# Shaping a minibinder for nucleoside 2-deoxyribosyltransferase

The target is a nucleoside 2-deoxyribosyltransferase from Pseudomonadota, and the binder is a helical miniprotein of 65 residues. Every structure and outcome here is computed, and none is measured.

Target sequence: MHIIFAQQPLEKSIFLAGPTPRDAATKSWRPQALEILRGLDFDGKVFVPETVGGGLPPNTYDPQVQWEWQALNQATVVVFWVPRDVATLPGFTTNTEFGLLAASSKLLLGFPGDAQKMRYLDRLAQRYHIPVHADLAELLEAAVEKTKNPYPFNGAGAELAF

Starting binder: SDEEKERIIKAMKFQIKVLLDEDDGSEESQKKFKKAFKALQKLMKEGKYNEKSVDDLLKEALGLQ

This is the structural model for those sequences.
Amino acid sequence: MHIIFAQQPLEKSIFLAGPTPRDAATKSWRPQALEILRGLDFDGKVFVPETVGGGLPPNTYDPQVQWEWQALNQATVVVFWVPRDVATLPGFTTNTEFGLLAASSKLLLGFPGDAQKMRYLDRLAQRYHIPVHADLAELLEAAVEKTKNPYPFNGAGAELAF
Amino acid sequence: SDEEKERIIKAMKFQIKVLLDEDDGSEESQKKFKKAFKALQKLMKEGKYNEKSVDDLLKEALGLQ
């Protein structure tokens, strides 16, 4: 049992959400993201929905889905980096995850200028006051900063109907 | 349950809206939406609703690539 008393530091974590390569010929963006986070001296946990060698685990869909939802719920900040290329990095599952978590107040969104099919998500981010960045390093820098106060009082999270 | 089915249907529609990208309510956009939605429902009824099958189907139904 680990006891955290009032005003003691809470655990920090970042989930790296976004398209995962479907084949070995397509390189993941997540190794670069991890190097950037190391350069920022991020001292929390980083949840990566890929194997150590990259890509999706070879085994059954259900264990991977269960792991991803547990990690998304546990993460203090969820980063969506969406360098969508319909042919090589479609990331259609990422769209669903973003839509389900948009009201959570723990998201950041990023996509490079040449990313495909990002208009709707960009507009949704504006509606939910989700920060949007065009550069991966700037996105991750903002994510690290957000782990310091992931639920700022600003009225957005107060939309819950009670 | 009925609540689960409703959430799945909303997720399907949301997915199609994101991929249409330029959905302006035109007749062509509505036809693409209906085609893609029917195809996704068929995949689910056939027990073939998985990431690869959904990706391939949406690419074909929406004319992506």

The site mixes hydrophobic surface with positive charge. Binder helix 1 lies against the target's Phe92, Asn95 and Tyr120, reaching Lys117 and Arg119, while helix 3 meets the target's Arg22, Val86 and Phe92.

Each design mutates the template, the best binder so far, and is compared with it. Only a design that ranks better passes its mutations on.

## Helix 1 and the neighbouring helix 2

Problem: What happens when we change valine 18 to leucine in helix 1?

Solution: The design ranks worse. Val18 rests against target Asn95, Tyr120 and Leu121, whereas the leucine variant cannot be placed reliably. The longer side chain may not fit there.

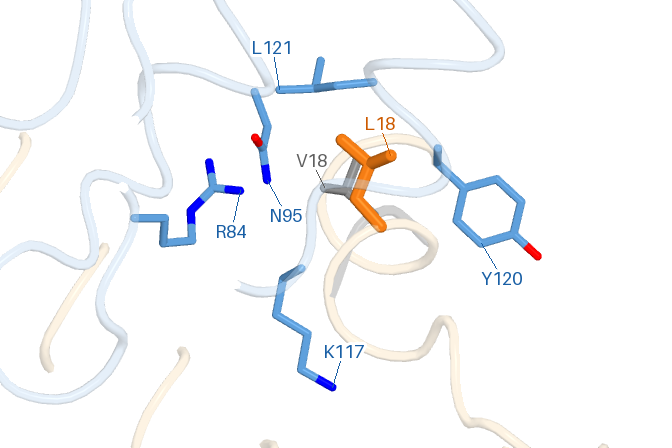
Valine 18 (gray) to leucine (orange), with target residues including Asn95, Tyr120 and Leu121 in blue. These views use one predicted model apiece and draw its polar contacts as dashes; the text counts only contacts that most of the models share.

Problem: How does glutamine 30 to glutamate, in helix 2, fare?

Solution: It is predicted to strengthen binding and joins the template. Neither side chain has a steady target contact. Elsewhere, binder Asp21 trades packing against target Arg119 for a salt bridge and meets target Tyr120, while binder Glu22 settles against that arginine. Extra negative charge may suit this basic site, but any effect appears indirect.

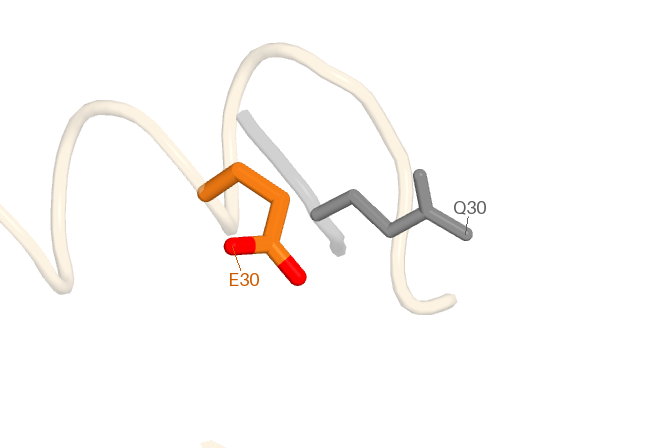
Glutamine 30 to glutamate, with no target residue close enough to draw.

Problem: What about methionine 44 to valine, further along helix 2?

Solution: This is a large predicted loss. Met44 only grazes target Tyr61, and valine makes no steady contact. Binder Asp21 and Glu51 also lose hydrogen bonds to target Arg119 and Thr20, respectively. Valine is a poor helix former and may disturb the fold that positions them.

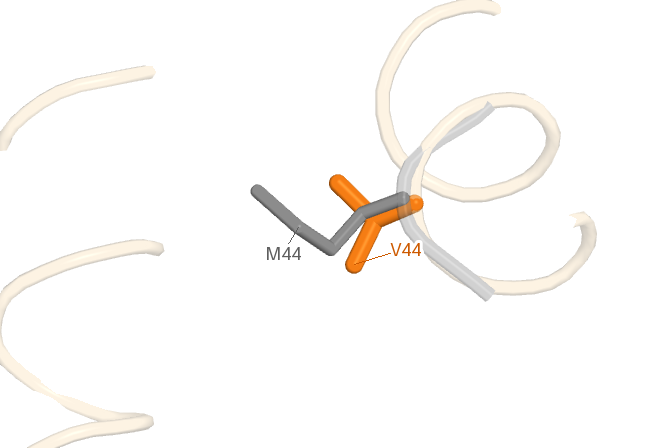
Methionine 44 to valine, with the old binder overlaid on the new pose and no target residue nearby.

Problem: What does aspartate 21 to glutamate do in helix 1?

Solution: It scores below the template. Asp21 forms a salt bridge with target Arg119 and touches target Tyr120. Glutamate pairs with target Lys117 instead and leaves the tyrosine. The charge is unchanged, so reach seems to matter.

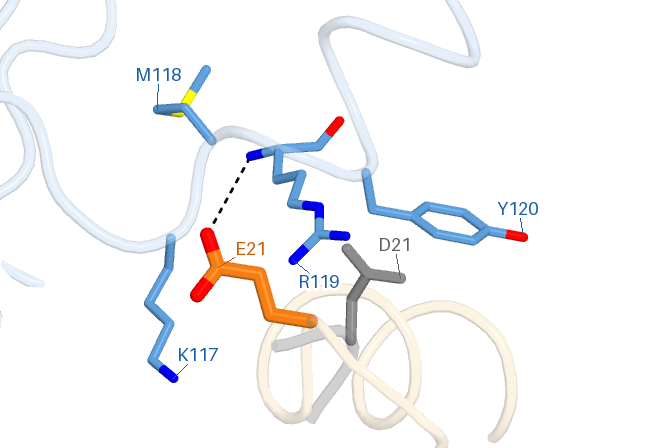
Aspartate 21 to glutamate, beside target Lys117, Arg119 and Tyr120.

Problem: Next door, how does glutamate 22 to threonine compare?

Solution: It is expected to be a weaker binder. Glu22 lies against target Arg119, while threonine only brushes that residue and target Tyr120. A short, neutral side chain is probably a poorer partner for arginine.

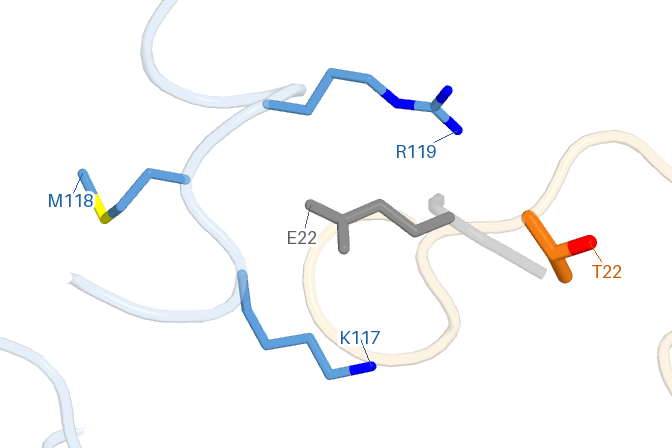
Glutamate 22 to threonine, near target Lys117, Met118 and Arg119.

## The loops and helix 3

Problem: What follows from tyrosine 49 to leucine, in the loop before helix 3?

Solution: Predicted binding weakens. Tyr49 leans on target Tyr61, and leucine finds no steady partner. Binder Leu19 also loses its packing against target Lys117, suggesting that the ring helps seat the whole binder.

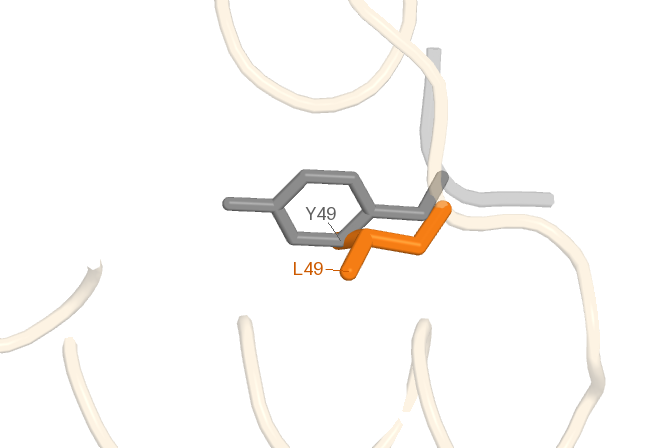
Tyrosine 49 to leucine, with the old binder overlaid on the new pose and no target residue nearby.

Problem: At the binder's C terminus, what is the effect of glutamine 65 to methionine?

Solution: The design ranks far worse. Gln65 only skims target Val86 and Ala87, yet the variant has no dependable binding pose. Such light contacts do not explain so large a drop.

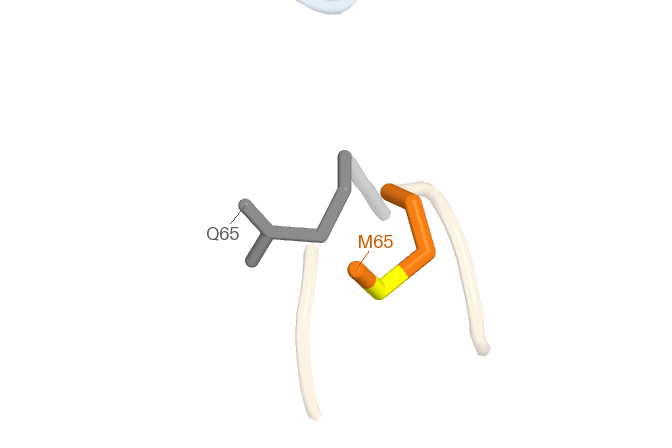
Glutamine 65 to methionine, with no target residue within drawing range.

Problem: How does helix 3 respond to glutamate 51 to aspartate?

Solution: The predicted loss is large. Glu51 hydrogen bonds to the backbone of target Thr20 and contacts target Leu56. With aspartate, the binder's placement becomes uncertain, perhaps because the shorter side chain cannot reach that backbone.

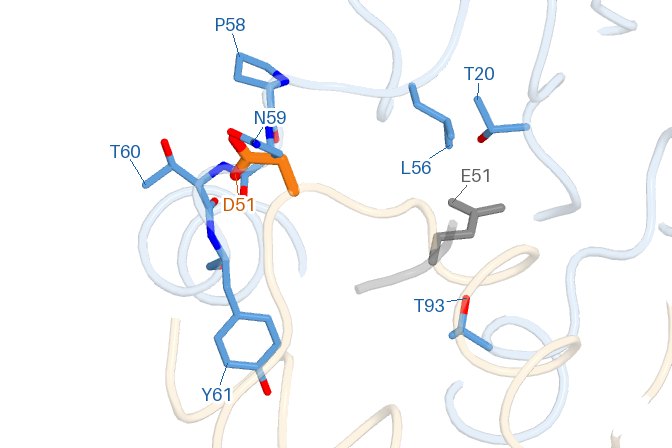
Glutamate 51 to aspartate, overlaid on the earlier pose near target Thr20, Leu56 and Tyr61.

Problem: What about leucine 64 to isoleucine, in the binder's tail?

Solution: It ranks worse. Leu64 nestles against target Val86 and Phe92, whereas isoleucine hardly reaches target Phe92 and Lys117. Both are hydrophobic and equal in size, so the position of the branch likely matters.

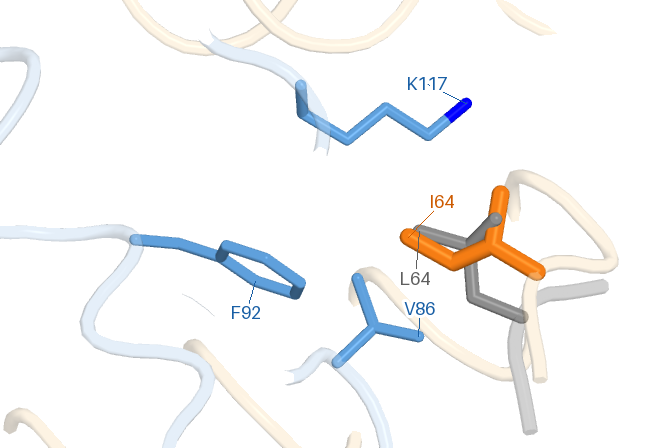
Leucine 64 to isoleucine, with target Val86, Phe92 and Lys117.

Problem: And leucine 64 to glutamate?

Solution: This scores far below the template. No trustworthy pose replaces leucine's packing against target Val86 and Phe92. A carboxylate is costly to bury against nonpolar groups, which may be why it fares worse than isoleucine.

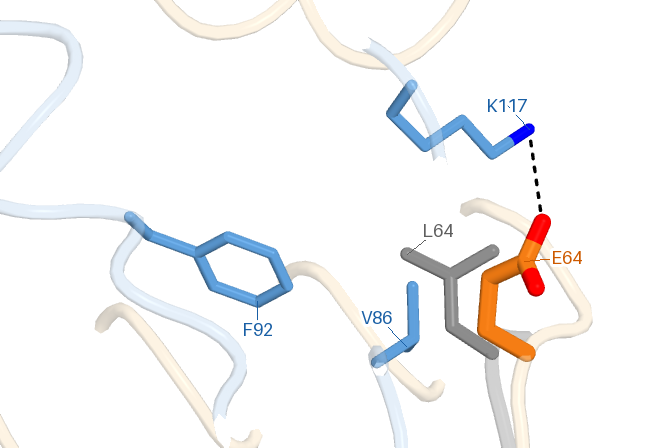
Leucine 64 to glutamate, with target Val86, Phe92 and Lys117.

Problem: Back in helix 3, what comes of aspartate 56 to tyrosine?

Solution: The mutation is predicted to weaken binding. Asp56 makes a salt bridge with target Arg22, and tyrosine holds no steady contact. The ring apparently offers nothing to replace the charge pair.

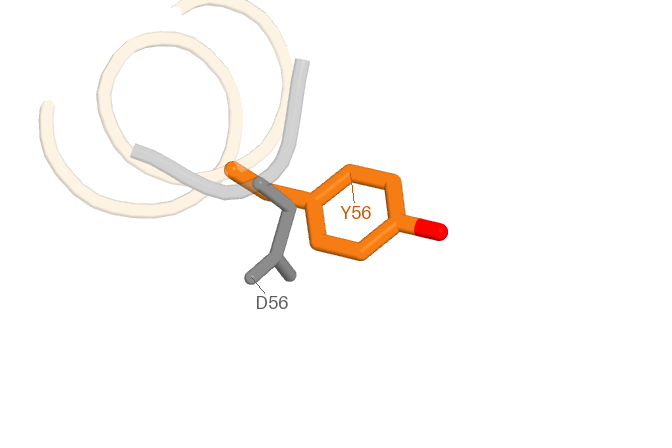
Aspartate 56 to tyrosine, with the old binder overlaid on the new pose and no target residue nearby.

## The binding faces of helices 1 and 3

Problem: How do glutamine 15 to isoleucine and aspartate 21 to glutamate behave together in helix 1?

Solution: The pair ranks far worse. Gln15 hydrogen bonds to the target's Thr96 and Phe92 backbone, while isoleucine merely rests against that threonine. Glu21 touches target Lys117 and Arg119 without aspartate's salt bridge or hydrogen bond. Both mutations remove polar contacts, and both may contribute.

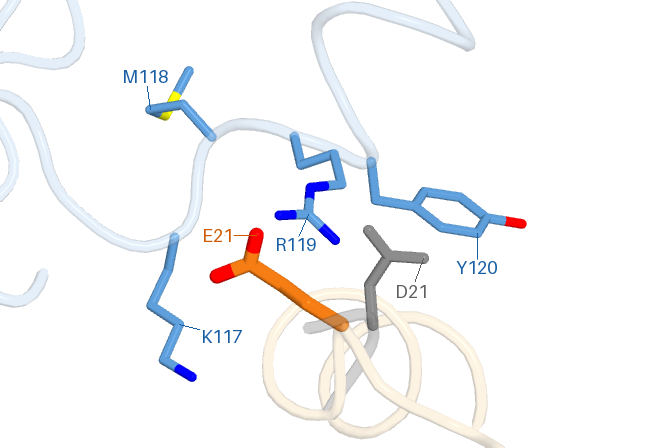
Aspartate 21 to glutamate in the double mutant, beside target Lys117, Arg119 and Tyr120.

Problem: What does leucine 58 to methionine do in helix 3?

Solution: It gives a predicted loss. Both side chains contact target Phe92, so the contacts alone do not explain it. Methionine's greater flexibility is one possible cost.

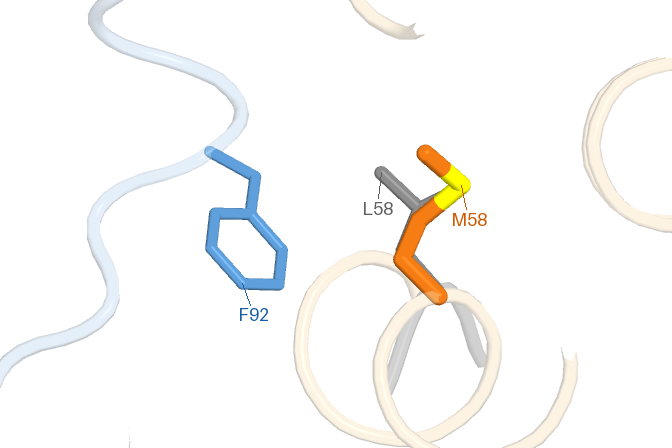
Leucine 58 to methionine, next to target Phe92.

Problem: What if glutamate 28 to aspartate, in the first loop, accompanies lysine 52 to phenylalanine in helix 3?

Solution: The design is expected to be a stronger binder, and both mutations enter the template. Position 28 has no steady target contact either way. Lys52 puts a positive charge near target Arg22, whereas phenylalanine fits against target Thr20, Pro21, Arg22 and Leu56. Binder Glu51 also gains a hydrogen bond to target Thr20. Replacing repulsion with packing is a plausible cause, though neither mutation is tested alone.

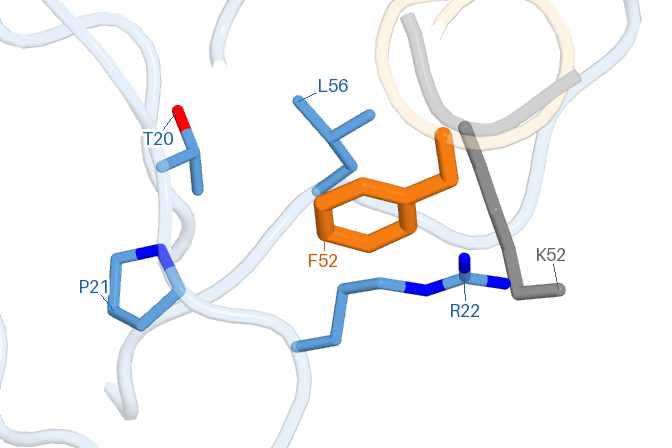
Lysine 52 to phenylalanine, among target Thr20, Pro21, Arg22 and Leu56.

Problem: How does aspartate 21 to glutamate fare alongside lysine 59 to leucine in helix 3?

Solution: Predicted binding falls sharply. Lys59 hydrogen bonds to the backbone of target Val86 and Ala87 and lies along target Pro90 and Phe92. Leucine keeps only the phenylalanine contact, and Glu21 again lacks the salt bridge to target Arg119. The lost polar contacts at either position could be responsible.

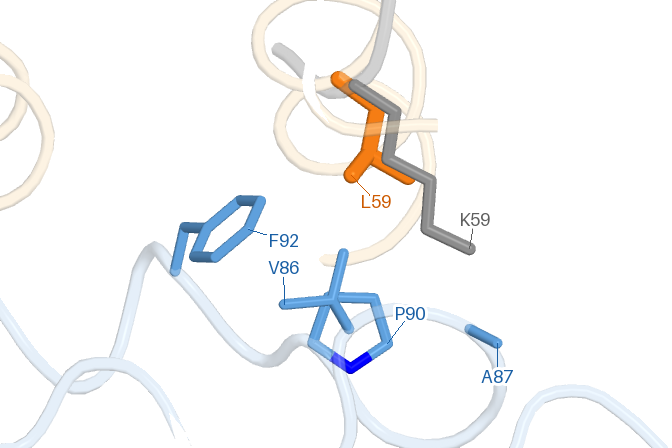
Lysine 59 to leucine, with target Val86, Ala87, Pro90 and Phe92.

## Central helix 1 and the aspartates of helix 3

Problem: What is the effect of phenylalanine 14 to glutamine in helix 1?

Solution: It ranks better and becomes the template. Phe14 contacts target Asn95, Gly99, Tyr120, Leu121 and Leu124, while glutamine touches target Phe162 instead. Nearby, binder Gln15 gains a hydrogen bond to target Asn95 and binder Ala11 meets target Thr96, although binder Val18 loses some packing. Removing the bulky ring may let the helix settle more favorably.

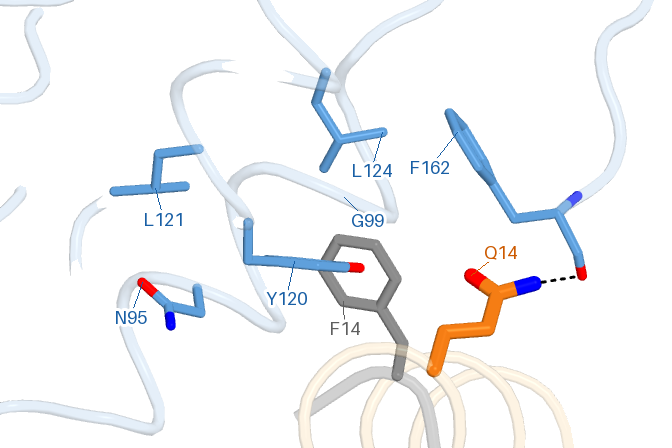
Phenylalanine 14 to glutamine, with target residues including Asn95, Tyr120 and Phe162.

Problem: On this template, what does glutamine 15 to isoleucine do alone?

Solution: It brings a large predicted loss. Gln15 now hydrogen bonds to the target's Asn95, Thr96 and Phe92 backbone, and the variant finds no convincing pose. Isoleucine's side chain cannot make these bonds, which suggests that the amide is an anchor.

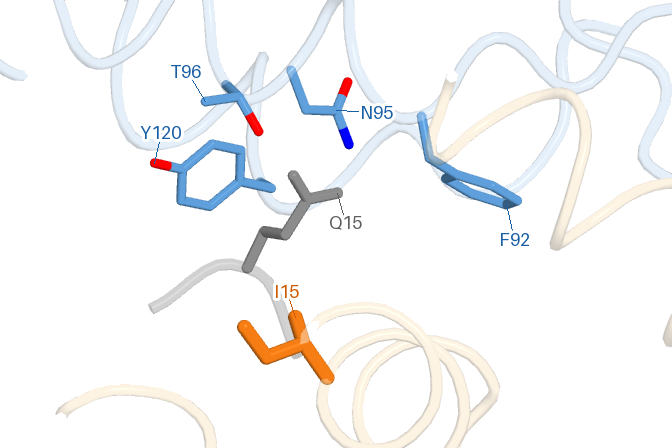
Glutamine 15 to isoleucine, overlaid on the earlier pose with target Phe92, Asn95, Thr96 and Tyr120.

Problem: How does aspartate 56 to histidine compare in helix 3?

Solution: It scores far below the template. The salt bridge to target Arg22 gives way to a glancing contact. Together with the tyrosine result, this points to a need for negative charge here.

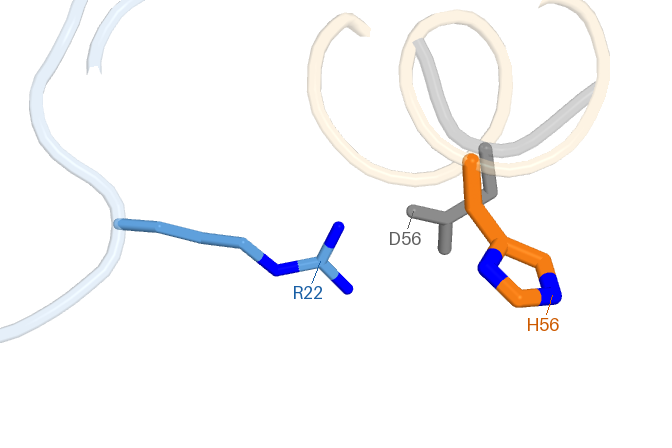
Aspartate 56 to histidine, beside target Arg22.

Problem: What happens with leucine 19 to isoleucine in helix 1 plus aspartate 55 to leucine in helix 3?

Solution: The design is expected to be a much weaker binder, and its pose is unresolved. In the template, Leu19 sits against target Phe92 and Lys117, and Asp55 hydrogen bonds to the backbone of target Gly91 and Phe92. Altered packing or unsatisfied backbone groups could be to blame, but the two effects cannot be separated.

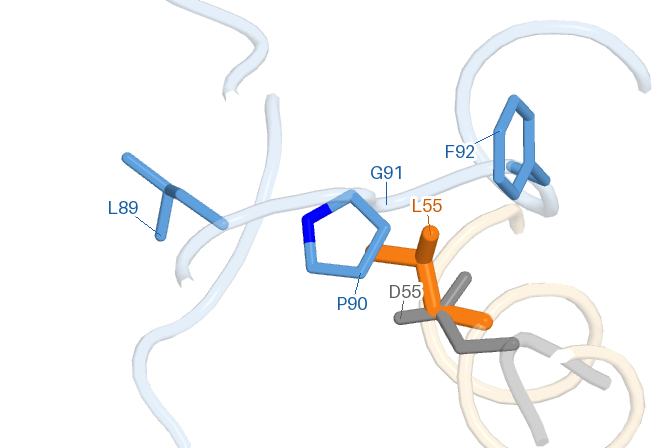
Aspartate 55 to leucine, overlaid on the earlier pose with target Pro90, Gly91 and Phe92.

## The whole interface

The best design carries phenylalanine 14 to glutamine, glutamate 28 to aspartate, glutamine 30 to glutamate and lysine 52 to phenylalanine. It ranks far better than the start, and its interface is predicted with confidence.

Final binder: SDEEKERIIKAMKQQIKVLLDEDDGSEDSEKKFKKAFKALQKLMKEGKYNEFSVDDLLKEALGLQ

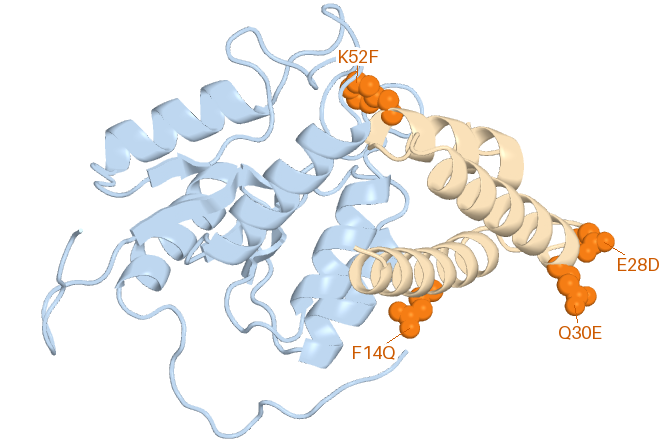
The final complex, with the target in pale blue, the binder in pale orange and the mutated side chains as orange spheres.

The predictions favor a binder with well-placed polar anchors. Binder Gln15 supplies an amide to the target's Asn95, Thr96 and Phe92 backbone, while binder Glu51, Asp55 and Lys59 hydrogen bond to the backbone of target loops. Acids suit the arginines, with binder Asp21 facing target Arg119 and Arg123, and binder Asp56 facing target Arg22. Length counts too, since aspartate is preferred at position 21 and glutamate at 51.

For packing, the favored binder keeps leucines 19, 58 and 64 around target Phe92, along with its own Val18, Glu22 and Tyr49. It has glutamine rather than a bulky ring at 14 and, on the evidence of a paired mutation, phenylalanine rather than a positive charge at 52.

The predictions argue against replacing polar anchors with hydrophobic side chains, putting an acid at binder position 64, or assuming that similar residues are interchangeable. Even binder Met44 and Gln65, which scarcely meet the target, are best left in place.